Researcher: The target is the nickel-type superoxide dismutase maturation protease from Actinomycetes: MGATGDSAAPELRGPLVTVLVTGPSMVPTLRHGDSVLVRTGGRAVRPGDVVVAVFRSRPDLLVVKRAVRPQDGGWWLRGDNDLVADDSRAYGVADVRGRVLVRYWPRPGRMRRRRI

The starting nanobody, numbered sequentially, is: EVQLVESGGGLVQPGGSLRLSCAASGRTSRILIMAWYRQAPGKGRELVAGILDIGITNYADSVKGRFTISRDNAKNTLYLQMNSLRPEDTAVYYCAALVRPATVFSLDDEEGYDYWGQGTLVTVSS

Modeller: All structures and binding outcomes here are computed, not measured.

Researcher: The binder's Arg30, in CDR1, rests against target Trp105 and hydrogen-bonds to the backbone of target Pro106. Would a variant with leucine in place of Arg30 be preferred over the start?

Modeller: No, the start is predicted to bind far better. The variant has no reliable placement, possibly because leucine's side chain cannot supply that hydrogen bond.

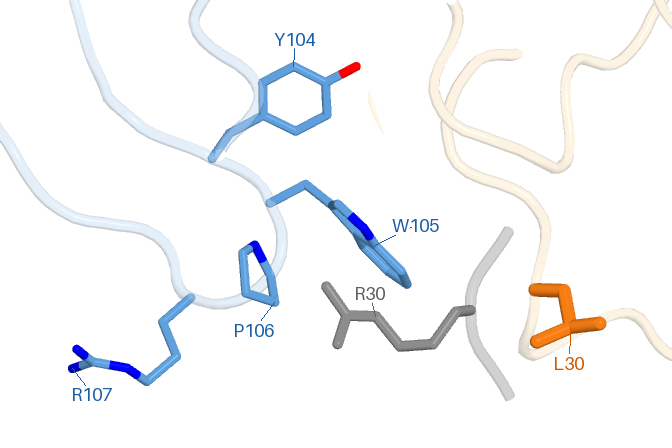
Leucine (orange) in place of Arg30 (gray), with target Tyr104, Trp105 and Pro106 (blue). These views use one predicted model apiece and draw its polar contacts as dashes; a bond that most other predictions lack is treated as absent in the text.

Researcher: In CDR3, Val104 contacts target Pro10 and Leu12. Is threonine in its place tolerated without loss of affinity?

Modeller: No, predicted affinity drops steeply, and the binding geometry becomes uncertain. Threonine is nearly valine's shape, so its hydroxyl probably suits this nonpolar patch poorly.

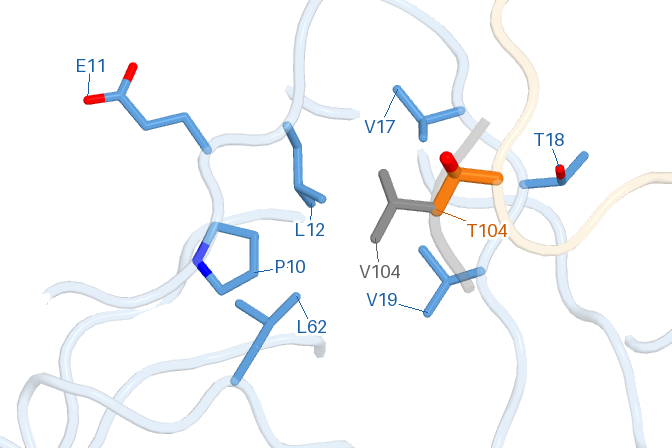
Threonine in place of Val104, with target Pro10 and Leu12.

Researcher: CDR3's Pro101 lies against target Trp105. Does aspartate in its place reduce the binder's hold?

Modeller: Yes, the modelled hold is greatly reduced. No dependable pose emerges, but a charge beside an aromatic surface may be costly.

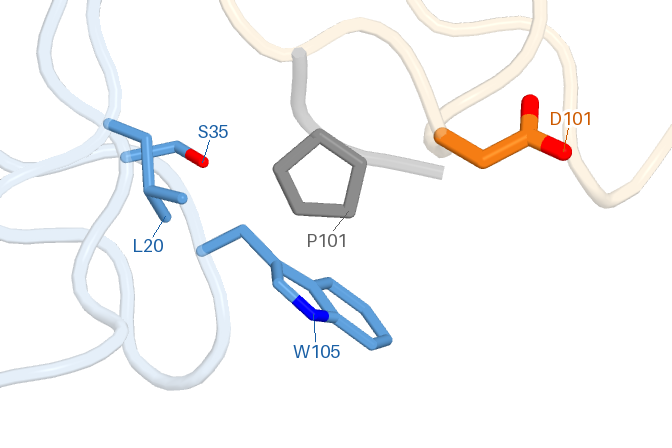
Aspartate in place of Pro101, with target Leu20, Ser35 and Trp105.

Researcher: CDR3's Thr103 shares a backbone hydrogen bond with target Leu20. Where does proline in its place land relative to the start?

Modeller: Above it in predicted binding, so this becomes the incumbent, the design later changes build on. The bond persists, binder Asn58 gains contact with target Pro15, and binder Val104 loses target Leu12. A less polar side chain or a stiffer loop may help.

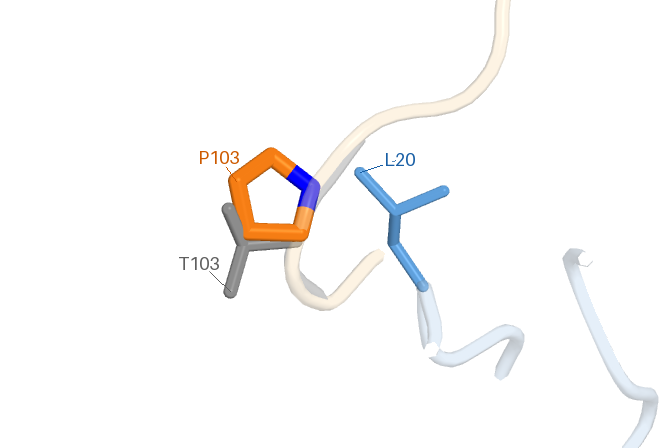
Proline in place of Thr103, with target Leu20.

Researcher: Would methionine in place of the binder's Pro101, beside target Trp105, be preferred over the incumbent?

Modeller: No, the incumbent is expected to bind better. Methionine touches target Trp105 and Ser35, but binder Arg30 loses its hydrogen bonds to the target backbone at Tyr104 and Pro106. Since aspartate also loses here, proline's ring may be shaping the loop.

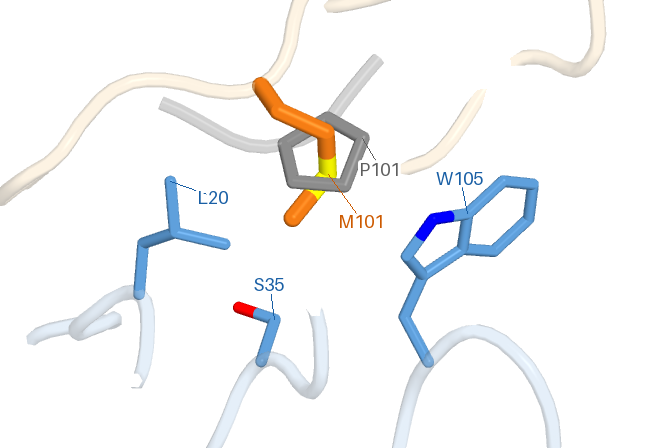
Methionine in place of Pro101, with target Ser35 and Trp105.

Researcher: CDR2's Leu52 touches target Leu37 and Tyr104, while CDR3's Phe105 pairs backbones with target Thr18. Are asparagine in place of Leu52 and serine in place of Phe105 tolerated together?

Modeller: No, much of the computed affinity is lost, and the pose is unresolved. Removing hydrophobic bulk is a plausible cause, though neither change can be singled out.

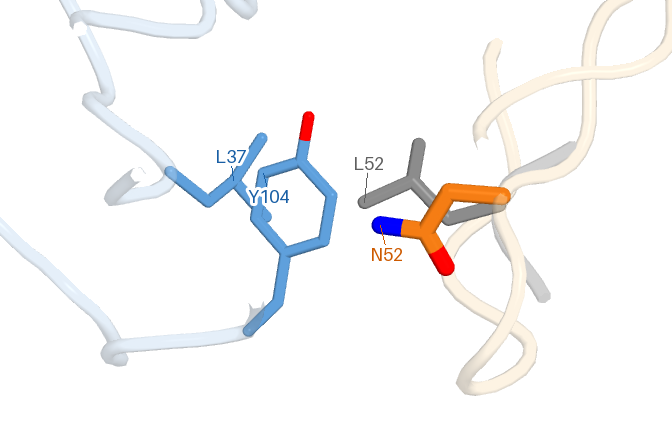
Asparagine in place of Leu52, overlaid on the incumbent's pose, with target Leu37 and Tyr104.

Researcher: CDR2's Asn58 contacts target Pro15 and Leu16, and CDR3's Ala102 grazes target Leu20. Do glutamate in place of Asn58 and leucine in place of Ala102 reduce the hold?

Modeller: No, the predicted hold becomes firmer, and both carry forward. Glutamate keeps only target Pro15, while leucine brushes target Val19 and Leu20. These contacts don't explain the gain or show which change supplies it.

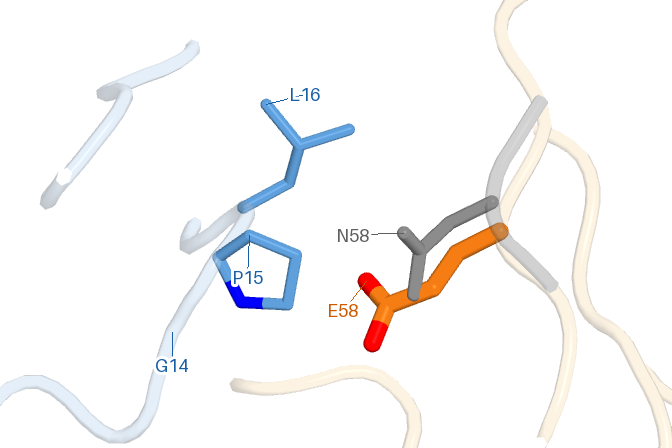
Glutamate in place of Asn58, with target Pro15 and Leu16.

Researcher: The binder's Pro103 and Phe105 pair backbones with target Leu20 and Thr18, respectively. Where does a variant with glutamate in place of Pro103 and tryptophan in place of Phe105 land?

Modeller: Far below the incumbent in the predictions. Both pairings survive, hydrogen bonding to target Thr18 increases, and binder Glu58 reaches target Leu16 and forms a salt bridge with target Arg39. However, binder Arg30 lets go of target Tyr104, Trp105 and Pro106. The added charge or bulk may shift how the binder sits.

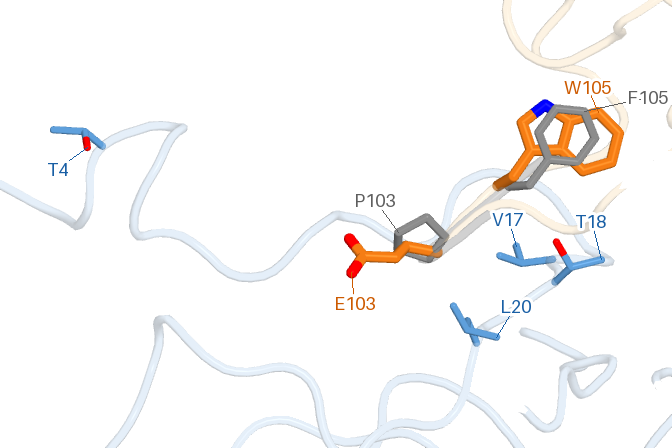
Glutamate in place of Pro103 and tryptophan in place of Phe105, with target Thr18 and Leu20.

Researcher: CDR3's Leu107 only skims target Leu16. Would arginine in its place be preferred?

Modeller: No, the incumbent is predicted to bind far better, and the variant cannot be placed with confidence. So light a contact hardly explains that, though a charge may be unwelcome beside leucine.

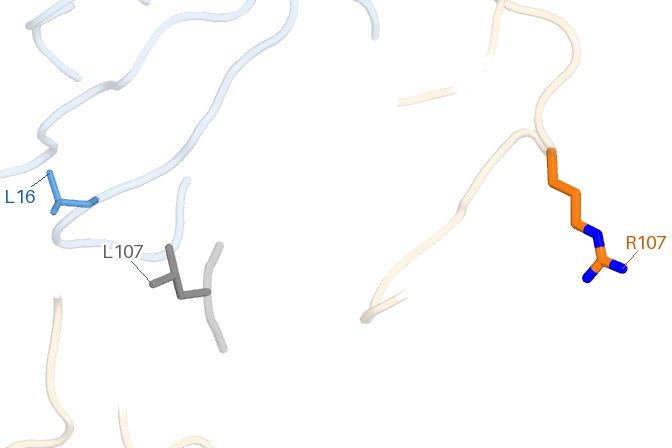
Arginine in place of Leu107, overlaid on the incumbent's pose, with target Leu16.

Researcher: Is serine tolerated in place of the binder's Pro103, the backbone partner of target Leu20?

Modeller: No, modelled affinity falls, although the bond remains. Serine and threonine both trail proline, suggesting that small polar residues offer too little rigidity or nonpolar surface here.

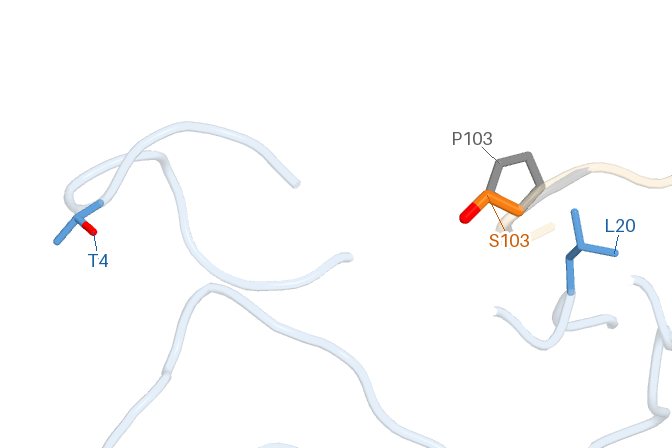
Serine in place of Pro103, with target Thr4 and Leu20.

Researcher: CDR2's Asp53 makes glancing contact with target Tyr104. Does asparagine in its place reduce the hold?

Modeller: No, the computed hold becomes much firmer, making this the incumbent. Asparagine hydrogen-bonds to that tyrosine's backbone, and binder Phe105 gains further hydrogen bonding to target Thr18, while binder Arg30 loses its contacts. The likely advantage is a neutral amide that can donate a hydrogen bond, which charged aspartate cannot.

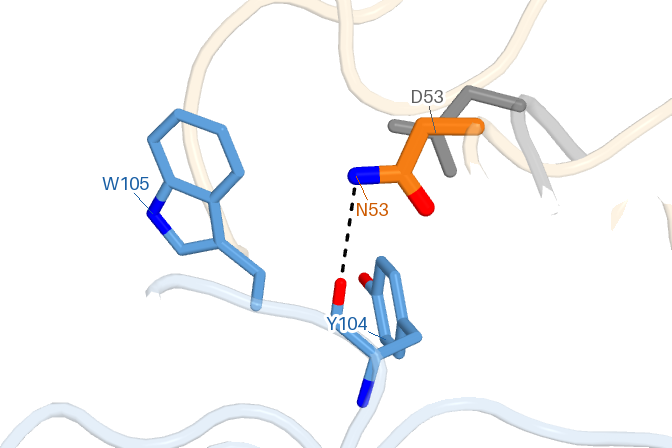
Asparagine in place of Asp53, with target Tyr104 and Trp105.

Researcher: CDR2's Ile54 nestles against target Val102, Tyr104 and Pro108, and binder Pro103 still bonds to target Leu20. Where do threonine in place of Ile54 and alanine in place of Pro103 land together?

Modeller: Far below the incumbent in predicted binding. Threonine loses target Val102, while alanine keeps the backbone bond. Binder Ile56 picks up that valine, and binder Leu32 meets target Tyr104. Poorer hydrophobic packing, a looser CDR3, or both could be responsible.

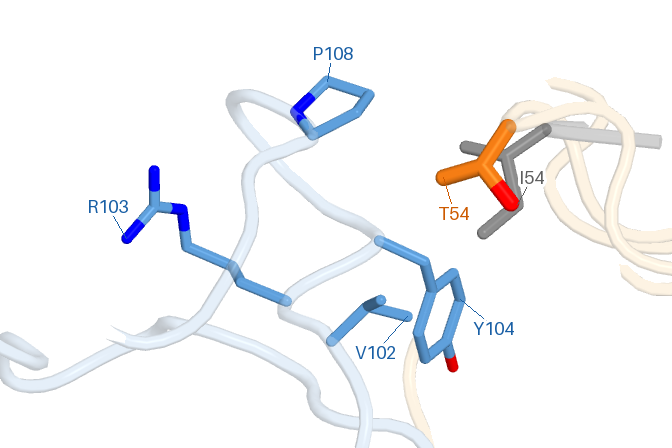
Threonine in place of Ile54, with target Val102, Tyr104 and Pro108.

Researcher: CDR1's Ile33 brushes target Thr18 and Tyr104, and binder Leu52 sits against target Leu37 and Tyr104. Would valine in place of Ile33 with phenylalanine in place of Leu52 be preferred?

Modeller: No, the incumbent is expected to bind better. Valine makes no lasting contact, and phenylalanine meets target Leu16, Thr18 and Leu37. Binder Asn53 now touches target Tyr104 without a hydrogen bond, and binder Phe105 loses its added bonding to target Thr18. The larger ring may disturb those bonds, but its effect isn't isolated.

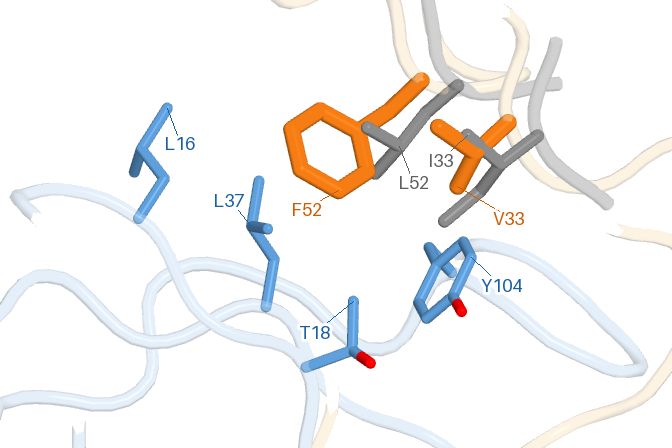
Phenylalanine in place of Leu52 and valine in place of Ile33, with target Leu16, Thr18, Leu37 and Tyr104.

Researcher: Is phenylalanine tolerated in place of the binder's Pro103, opposite target Leu20?

Modeller: Yes, with predicted affinity about unchanged, so the incumbent keeps proline. The backbone bond holds and the ring reaches target Pro10, perhaps offsetting lost rigidity with nonpolar contact.

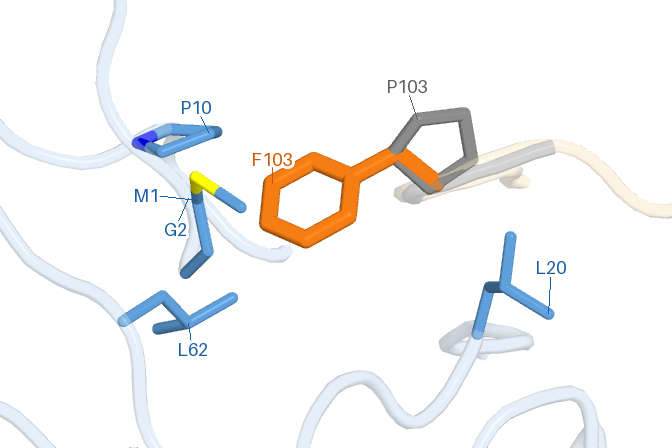
Phenylalanine in place of Pro103, with target Pro10 and Leu20.

Researcher: The binder's Arg30 now lacks any persistent target contact. Does tyrosine in its place reduce the hold?

Modeller: No, the modelled hold is essentially unaffected, and arginine stays. Tyrosine finds no stable partner either. Given leucine's earlier cost, this position seems to matter less once binder Asn53 is present.

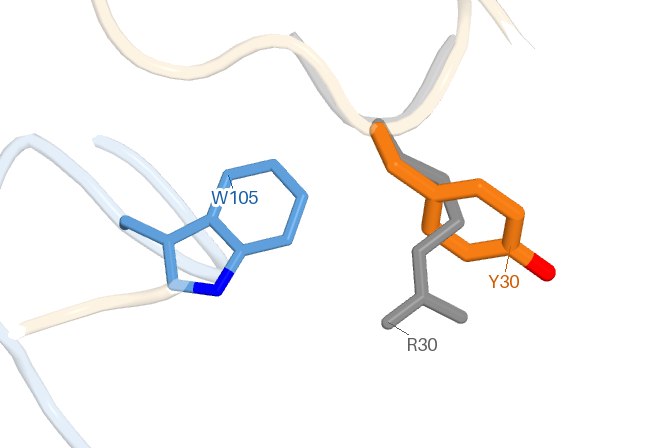
Tyrosine in place of Arg30, with target Trp105.

Researcher: Which design is best overall?

Modeller: The incumbent, predicted to bind far better than the start. It has asparagine in place of Asp53, glutamate in place of Asn58, leucine in place of Ala102 and proline in place of Thr103: EVQLVESGGGLVQPGGSLRLSCAASGRTSRILIMAWYRQAPGKGRELVAGILNIGITEYADSVKGRFTISRDNAKNTLYLQMNSLRPEDTAVYYCAALVRPLPVFSLDDEEGYDYWGQGTLVTVSS

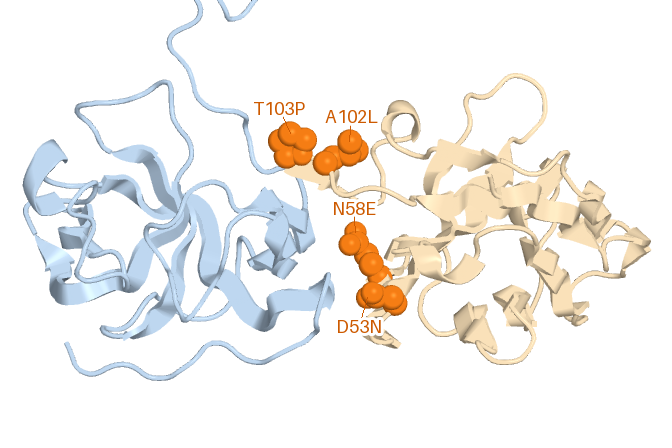
The final complex, with the target pale blue, the binder pale orange and side chains that differ from the start as orange spheres.

Researcher: What does this target want from a binder?

Modeller: The predictions favor a CDR3 whose backbone pairs with target Leu20 and Thr18 through positions 103 and 105, with proline or phenylalanine at 103. Nonpolar binder Val104 covers target Pro10 and Leu12, and binder Pro101 now rests on target Leu20. Target Arg13 takes a backbone hydrogen bond from binder Ser106 and a salt bridge from binder Asp108.

In CDR2, they favor aliphatic Leu52, Ile54 and Ile56 over the patch formed by target Leu37, Val102, Tyr104 and Pro108, with a neutral amide at binder position 53. Binder Leu32 and Glu58 add contacts with target Trp105 and Pro15, respectively.

On the binder, they argue against replacing Pro101, putting small hydroxyl side chains at 103 or 104, or placing arginine at 107. Polar residues at 52, 54 and 105 also look unfavorable, though that evidence comes only from paired changes.